Q: An arginine on a helix of the target, an HTH arsR-type domain-containing protein from an unclassified Rathayibacter, faces a glutamate of this antibody Fv. How should I read the replacements around that site?

Target: MTTRDSFELPDDVLAASDAFGNRVRLAIIDFLVQSGPSTRGAIASALSVNLKTLQFHLAGLRSLGILRVRALQASTGDWHRQEYVLDRARLDVLVLALQEWSAPPQS

Starting Fv: VH: EVQLQQSGPELVQPGASVKISCKTSGYTRDSYIMHWVKQSHGKSLEWIGGIFPSIGKTSYKQSFKDKATLTVDKSSSTAYMELNSLTSEDSAVYYCATENSFYWGQGTLVTVSA VL: DILLTQSPAILSVSPGERVSFSCRASQSVRYELHWFQQRINGSPRLLIEYAKYLASGIPSRFSGSGSGTDFTLTINSVESEDIADYYCQQNLPMRLTFGSGTKLEIK

A model of the two together, with the target as the first chain:
């Protein structure tokens, strides 16, 4: 007896599903592609998404390696502001994983 | 904090092989993807290749295709580069770097004695 | 293939001076260009990501500008600790391209 719902897929195909299979996560990625590094507040405002929902998806994308966080340092004391930065190399790997997985078998 | 720790310096004879290790710690996700870079004394950085086991790929600059072999030990989070048939032109510092090239190892000096 | 051309090969300046480093790509890389510092006996360290965004922990005297094919790294007021080689770098999926580097000397 086998478990039908537990097919094993390549790790980065599963990661790509988690990253790209959600409309809020796609909107976050799209915004960062267009706008570059951005604060949580800027993302929340642009997407009109409440902060709790946004924090959940930002944490998920960060866990998948799609986003990095960097500290802003300002001359006037914005010491603890953080920006979310798209990791383009990781994004490209996940796209390539989908391409390789979905390609027809080579003969 | 991401850290890449490379194996120590190597002094080897012409014609020998050397295997350099690069251990990753502090990464927020399991990653076995690694780039390798050569820097001869006084010269610029030269990409050797990269290993991307998650997509089943290893990529090499053409000039290193027959020189370098990249492997990964997933269980120890350690990447390896083997250089074969060493000559004095292979004397250099070799670096590992993360997938996005933002984090680098400390470098491994390889000296090929005449 | 993308070629990154850095000029000049050597910059010699006095402390406190403003300096600029040039990097030209053989074809448009849009904003996918990063700057690295390599001090003597050190590993490359990220200074600027995506043409203009200061990396975490890098002093504000560093800045980047440009897009497409022409990129500039600027140190507003050079300090003795800035003696290093400076490289521009571009990522493609599954490979890296480096400029030839510019050496900064302090006189």
């Amino acid at each position: 007896m086998t478990t039908r719902d537990s097919f094993e897929l390549p790790d980065d195909v599963l990661a790509a599903s988690d990253a790209f299979g959600n409309r809020v996560r796609l909107a976050i990625i799209d915004f960062l592609v267009q706008s570059g590094p951005s604060t949580r507040g800027a993302i929340a405002s642009a997407l009109s998404v409440n902060l709790k929902t946004l924090q959940f998806h930002l944490a998920g994308l960060r866990s998948l390696g799609i986003l990095r966080v960097r500290a802003l340092q300002a001359s006037t004391g914005d010491w603890h502001r953080q920006e979310y930065v798209l990791d383009r190399a990781r994004l490209d790997v996940l796209v390539l994983a989908l391409q390789e997985w979905s390609a027809p078998p080579q003969s | 904090e991401v850290q890449l720790q490379q194996s120590g310096p190597e002094l080897v004879q012409p014609g020998a092989s050397v295997k350099i290790s690069c251990k990753t710690s502090g990464y927020t996700r399991d990653s076995y993807i690694m780039h390798w870079v050569k820097q001869s004394h006084g010269k610029s950085l030269e990409w050797i290749g990269g290993i991307f086991p998650s997509i089943g790929k290893t990529s090499y600059k053409q000039s290193f295709k027959d020189k370098a072999t990249l492997t990964v030990d997933k269980s120890s989070s350690t990447a390896y580069m083997e250089l074969n048939s060493l000559t004095s032109e292979d004397s250099a510092v070799y670096y590992c770097a993360t997938e996005n090239s933002f984090y680098w190892g400390q470098g491994t000096l390889v000296t090929v004695s005449a | 293939d993308i070629l990154l051309t850095q000029s000049p090969a050597i910059l010699s300046v006095s402390p406190g001076e403003r300096v600029s480093f040039s990097c030209r790509a053989s074809q448009s890389v849009r904003y996918e260009l990063h700057w690295f510092q390599q001090r003597i006996n050190g590993s490359p360290r990220l200074l600027i990501e995506y043409a203009k965004y200061l990396a975490s922990g890098i002093p504000s005297r560093f800045s980047g500008s440009g897009s497409g094919t022409d990129f500039t790294l600027t140190i507003n007021s050079v300090e003795s600790e800035d003696i290093a080689d400076y490289y521009c770098q571009q990522n493609l999926p599954m490979r890296l391209t480096f400029g030839s580097g510019t050496k900064l000397e302090i006189k």

A: Every interface here is generated by a model, and every effect on binding is predicted from it, not measured. That arginine is R88. Binder residues carry VH or VL, unlabelled ones are the target's, and numbering is sequential along each chain.

Q: VH F102 rests on R68, VL Y50 touches V85 and hydrogen-bonds to the L86 and R88 backbone, and VL L54 bonds through its backbone to R70. Is the binder worse after VH F102M, VL Y50F and VL L54P?

A: Yes, it is predicted to bind worse. VL P54 keeps its bond, VH M102 only grazes R68, and VL F50 lies against P37 and V85. Losing the tyrosine hydroxyl and its bonds may contribute.

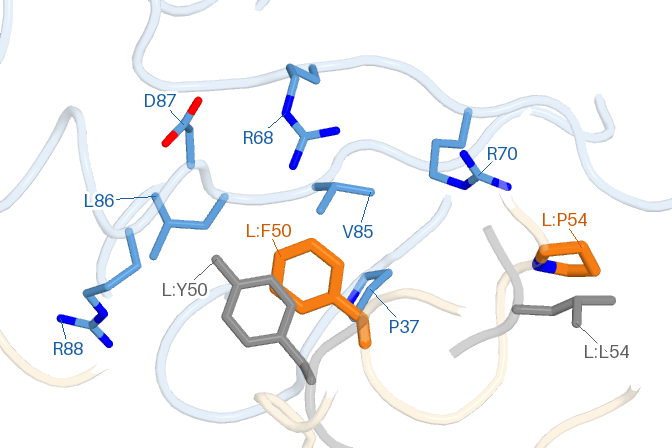
VL Y50F and VL L54P near R70, V85 and L86, with old side chains gray, new ones orange and target residues blue. These views use one predicted model apiece and draw its polar contacts as dashes; the text goes by what most predictions agree on, which may be fewer bonds.

Q: VL R30 brushes V33, VL Y53 covers P37 and R70, and VL P93 meets D92. Would VL R30Q, VL Y53H and VL P93G compromise the hold?

A: Yes, severely, by prediction. No reliable pose emerges, so contacts cannot explain why.

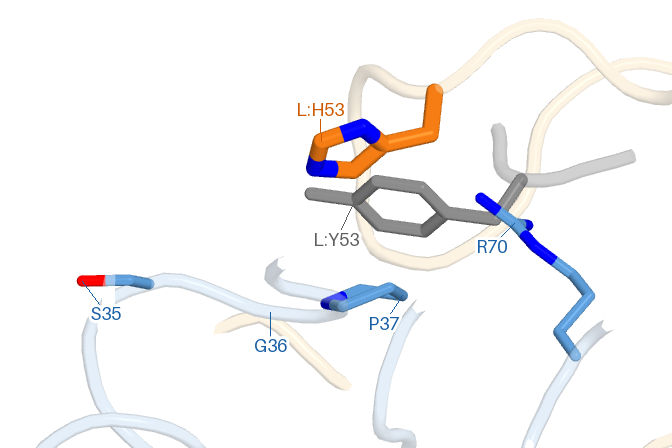
VL Y53H beside P37 and R70.

Q: VH R29 sits against the like-charged R90, while VL E32 pairs with R88 and VL E49 with R68 and R70. Do VH R29S, VL E32S and VL E49R keep, gain or lose binding?

A: They are expected to lose a great deal. The placement is uncertain, but removing salt bridges and facing arginines with another arginine plausibly outweighs any relief near R90.

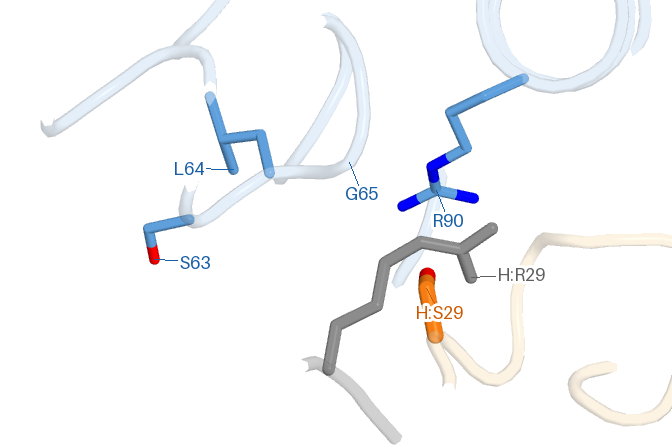
VH R29S near R90, overlaid on the earlier pose.

Q: VH N100 hydrogen-bonds to D87, VL Y31 bonds to the V33 backbone, and VL S56 skims R70. Does a candidate with VH N100K, VL Y31S and VL S56G outperform the working design?

A: No, it is predicted to fall far short. It has no dependable pose, and no single replacement can be blamed.

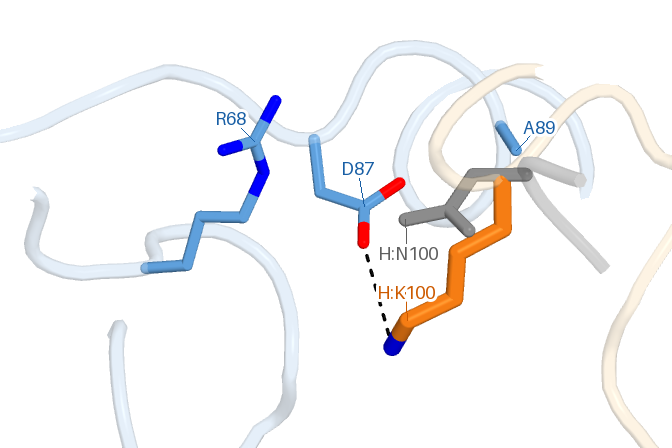
VH N100K near R68, D87 and A89.

Q: Would I regret ordering VH F102W, VL Y31D and VL L54I, where the old residues contact R68, V33 and R70 respectively?

A: Probably; computed binding gets much worse. The complex is too uncertain to reveal a cause.

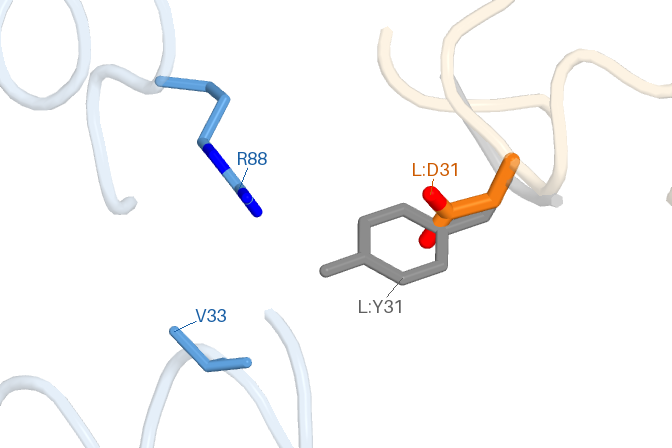
VL Y31D near V33 and R88, overlaid on the earlier pose.

Q: Is the binder worse after VH N100F, VL E49G and VL Y53F? The old residues supply the D87 bond, the bridges to R68 and R70, and the cover over P37.

A: Yes, far worse in the prediction, with no trustworthy pose. Both candidates lacking VL E49 fare badly, which suggests its charge matters, though neither isolates it.

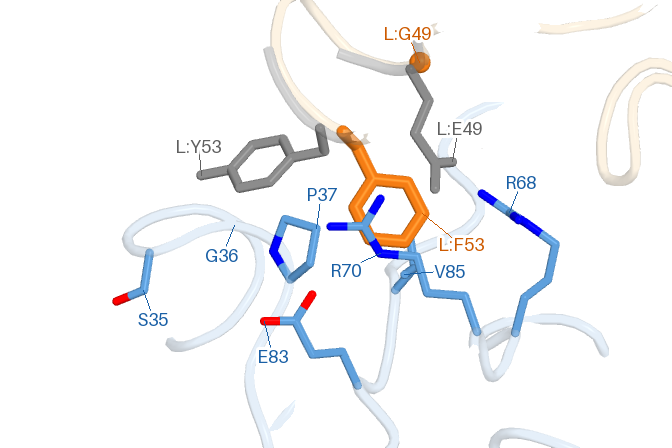
VL Y53F and VL E49G near P37, R68 and R70, overlaid on the earlier pose.

Q: Would VH N100G and VL P93T, replacing the partners of D87 and D92, compromise the hold?

A: Unlikely; the modelled hold stays about the same. VH G100 grazes A89 and VL T93 finds no stable partner, so the old contacts look dispensable. The starting Fv remains the working design.

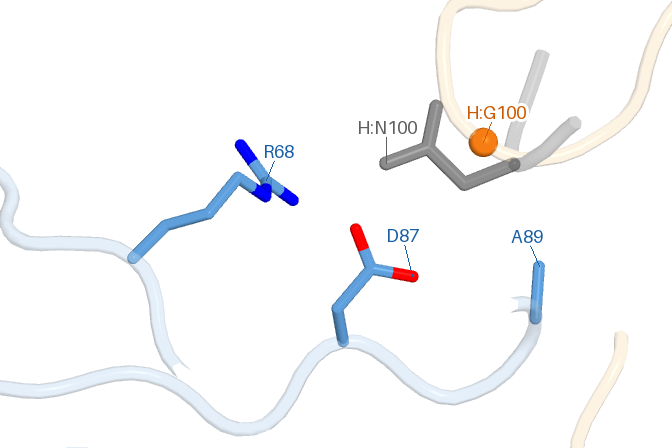
VH N100G beside D87 and A89.

Q: Do VH F102M, VL S56T and VL P93E keep, gain or lose binding? The originals touch R68, R70 (faintly) and D92.

A: They are expected to keep it, and are not carried forward. None makes a lasting contact, but packing elsewhere, including VL Y53 on L72 and VL M94 on D92, may compensate.

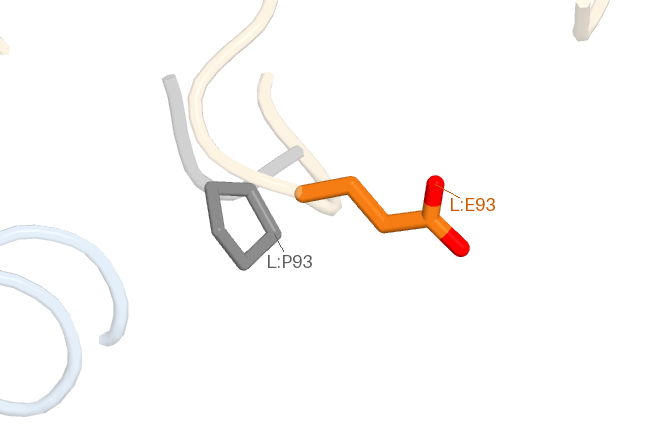
VL P93E, with the old binder overlaid on the new pose and no target residue near enough to draw.

Q: VH I55 lies on L96 and A97, and VL P93 on D92. VH E99 touches A89, R90 and V93 and bonds to the R90 backbone, close to the like-charged D87. Do VH I55F, VH E99H and VL P93Q outperform the working design?

A: Yes, they are predicted to, and all are carried forward. VH F55 spans A97, E100 and W101, while VH H99 and the VL Q93 backbone hydrogen-bond to D92. VL K52 also gains a salt bridge to E83. Less repulsion and broader packing could both help, but the credit cannot be divided.

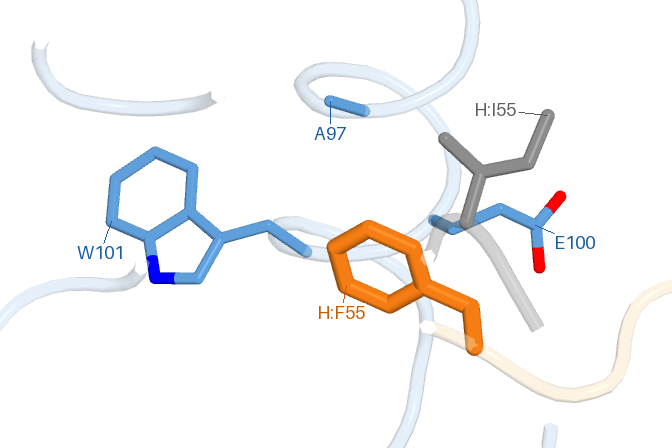
VH I55F near A97, E100 and W101, with the old binder overlaid on the new pose.

Q: VL Y31 now rests on G36 and P37, and VL N91 hardly reaches R88 and A89. Would VL Y31H and VL N91Y compromise the hold?

A: Unlikely; the predicted hold tightens, and both join the working design. VL H31 keeps the same loop contacts, while VL Y91 settles against R88 and A89. The larger side chain may fill a gap, although it is not tested alone.

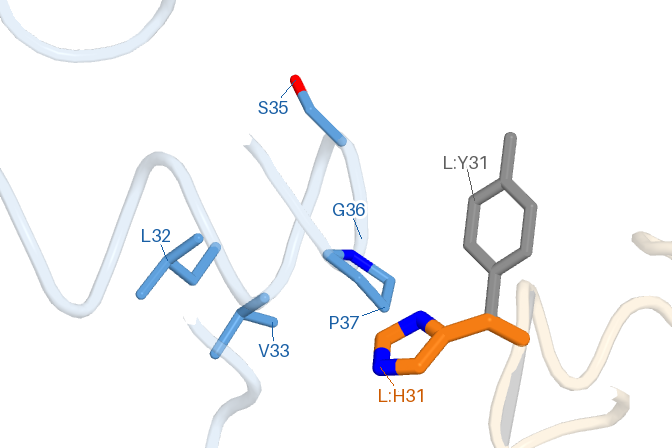
VL Y31H beside G36 and P37.

Q: VH F52 covers V93, L96 and A97, and VL Q93 has its backbone bond to D92. Do VH F52V and VL Q93K keep, gain or lose binding?

A: They are expected to lose binding. VH V52 reaches only V93, VL K93 scarcely meets D92, and VH H99 loses its bond there. Valine seems too small for this hydrophobic helix face.

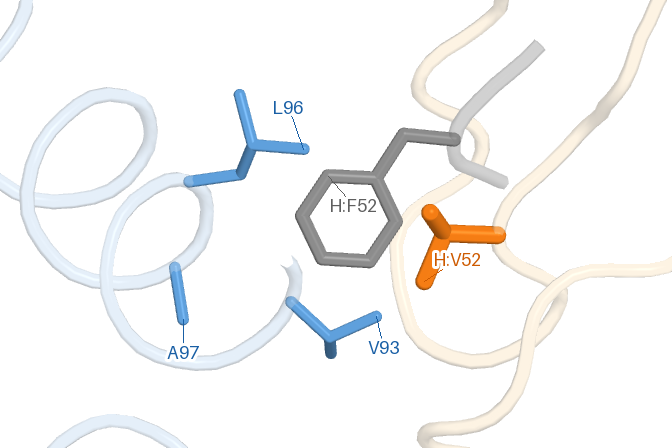
VH F52V beside V93, L96 and A97.

Q: VH F55 spans A97, E100 and W101, VH N100 now just brushes A89, and VL R30 touches Q34 and bonds to the V33 backbone. Do VH F55M, VH N100S and VL R30Q outperform the working design?

A: No, predicted performance is on par, so the working design stands. In a shifted pose, VH M55 lies on L96 and A97, VH S100 bonds to D87, and VL Q30 keeps the V33 bond. Gains such as a bridge from VH D30 to R68 may offset lost packing.

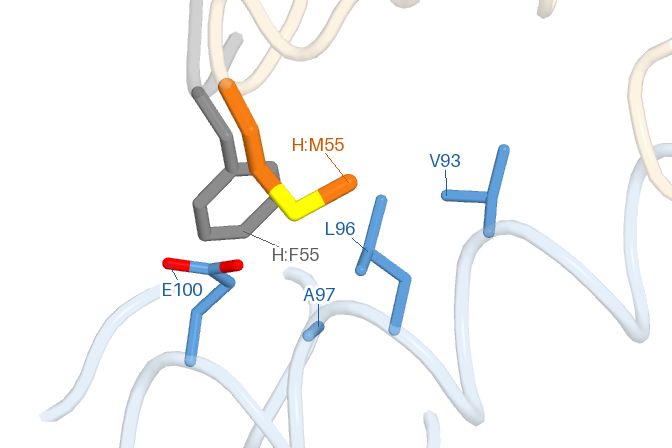
VH F55M near L96 and A97, with the old binder overlaid on the new pose.

Q: VH K57 forms a salt bridge with E100, and VL E32 with R88. Would I regret ordering VH K57L with VL E32R?

A: Probably; predicted binding drops sharply, with no convincing pose. Neither bridge can form, and VL R32 would presumably repel R88.

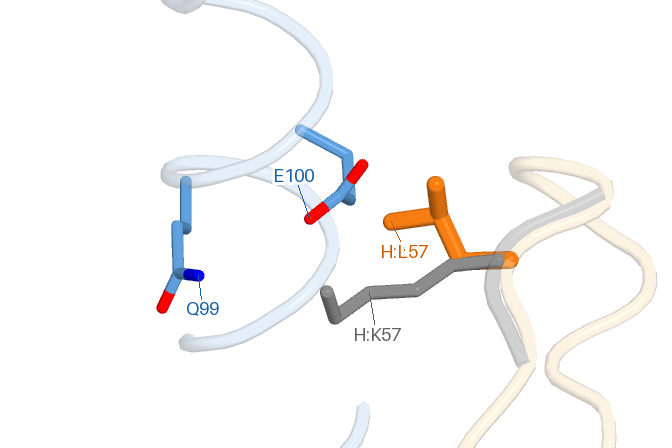
VH K57L near Q99 and E100, overlaid on the earlier pose.

Q: VH F52 and VH F55 share the helix face from V93 to W101, and VL L92 leans on R88. Is the binder worse after VH F52W, VH F55I and VL L92N?

A: Yes, modelled binding is weaker. VL N92 hydrogen-bonds to R88, but VH W52 gives up V93 and VH I55 touches only E100. Poorer coverage of the helix is a plausible cause, despite the bigger tryptophan ring.

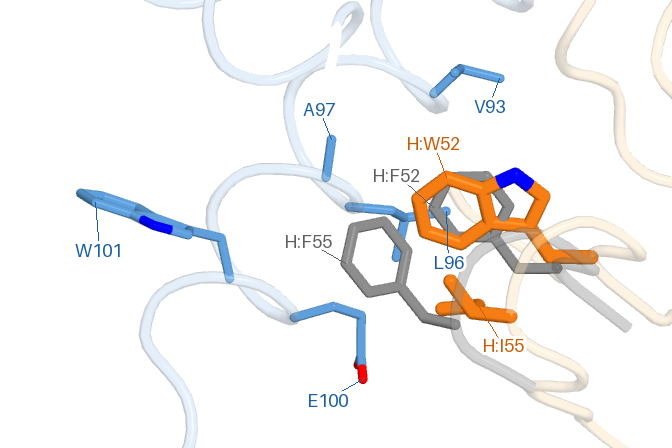
VH F52W and VH F55I along V93, L96, A97, E100 and W101.

Q: VL Y50 touches V85 and R88 and bonds to the L86 and R88 backbone, while the VL L54 backbone bonds to R70. Would VL Y50W and VL L54M compromise the hold?

A: Unlikely; the computed hold is about the same, and neither is adopted. VL M54 keeps its bond, and VL W50 spreads over G36, P37, V85 and L86, still bonding to the L86 backbone. Unlike phenylalanine, tryptophan can donate a hydrogen bond, which may explain the tolerance.

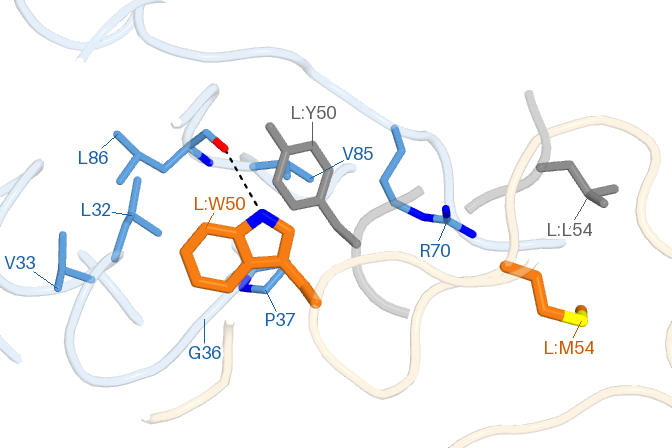
VL Y50W and VL L54M near P37, R70, V85 and L86.

Q: VL Y53 covers P37, R70 and V85 and bonds to E83, VL L54 bonds to R70, and VL Y91 rests on R88 and A89. Do VL Y53D, VL L54I and VL Y91N keep, gain or lose binding?

A: They are expected to lose heavily. The pose moves, none of these positions holds a steady contact, and VH F55 loses its packing too. Removing both rings probably undermines the seating of VL.

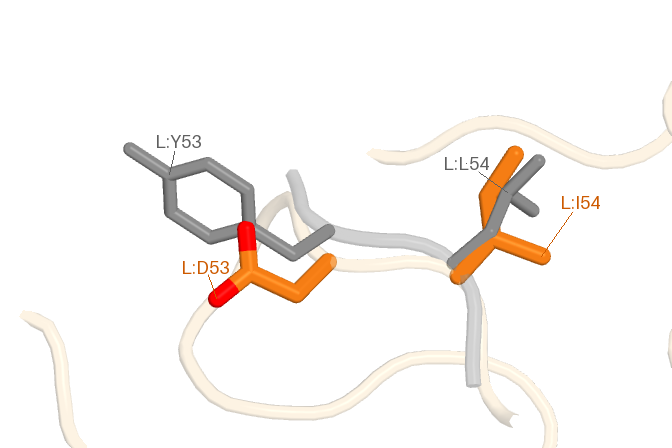
VL Y53D and VL L54I, with the old binder overlaid on the new pose and no target residue near enough to draw.

Q: VL H31 lies on G36 and P37, VL Q93 bonds to D92, and VL M94 touches L96. Do VL H31V, VL Q93N and VL M94Y outperform the working design?

A: No, they are predicted to underperform by a wide margin. Without a credible pose, the cause stays open.

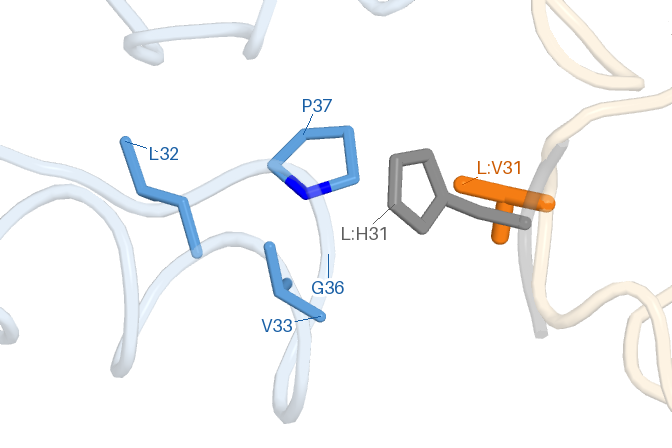
VL H31V beside G36 and P37.

Q: Which design comes out best overall?

A: The one carrying VH I55F, VH E99H, VL Y31H, VL N91Y and VL P93Q. It is predicted to bind far better than the start, with a confidently modelled interface.

Its sequence: VH: EVQLQQSGPELVQPGASVKISCKTSGYTRDSYIMHWVKQSHGKSLEWIGGIFPSFGKTSYKQSFKDKATLTVDKSSSTAYMELNSLTSEDSAVYYCATHNSFYWGQGTLVTVSA VL: DILLTQSPAILSVSPGERVSFSCRASQSVRHELHWFQQRINGSPRLLIEYAKYLASGIPSRFSGSGSGTDFTLTINSVESEDIADYYCQQYLQMRLTFGSGTKLEIK

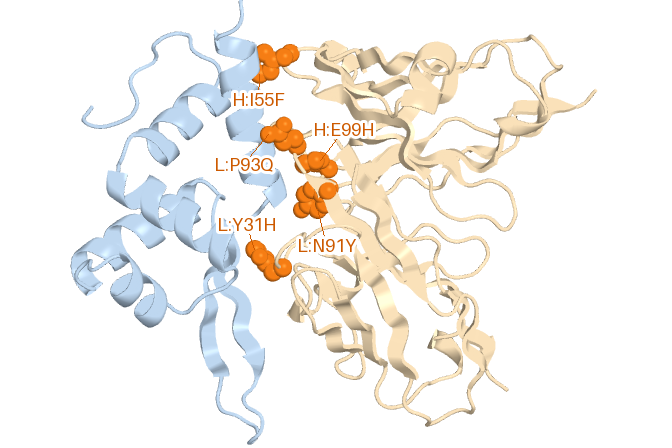
The whole final complex, with the target pale blue, the binder pale orange and side chains that differ from the start as orange spheres.

Q: What does this target want from a binder?

A: The predictions favor hydrophobic cover over V93, L96 and A97, from VH I33, VH F52, VH F55 and VL M94, with methionine also tolerated at VH 55. They favor opposite charges: VL E32 for R88, VL E49 for R68 and R70, VL K52 for E83 and VH K57 for E100. Rings suit VL 31, VL 53 and VL 91, a ring that donates a hydrogen bond suits VL 50, and VH H99 offers D92 a polar partner.

Because the replacements come in groups, each rule is an inference. On that footing, avoid removing or reversing those charges, putting an acid near D87, shrinking the rings on VL, or trading VH F52 for valine or tryptophan.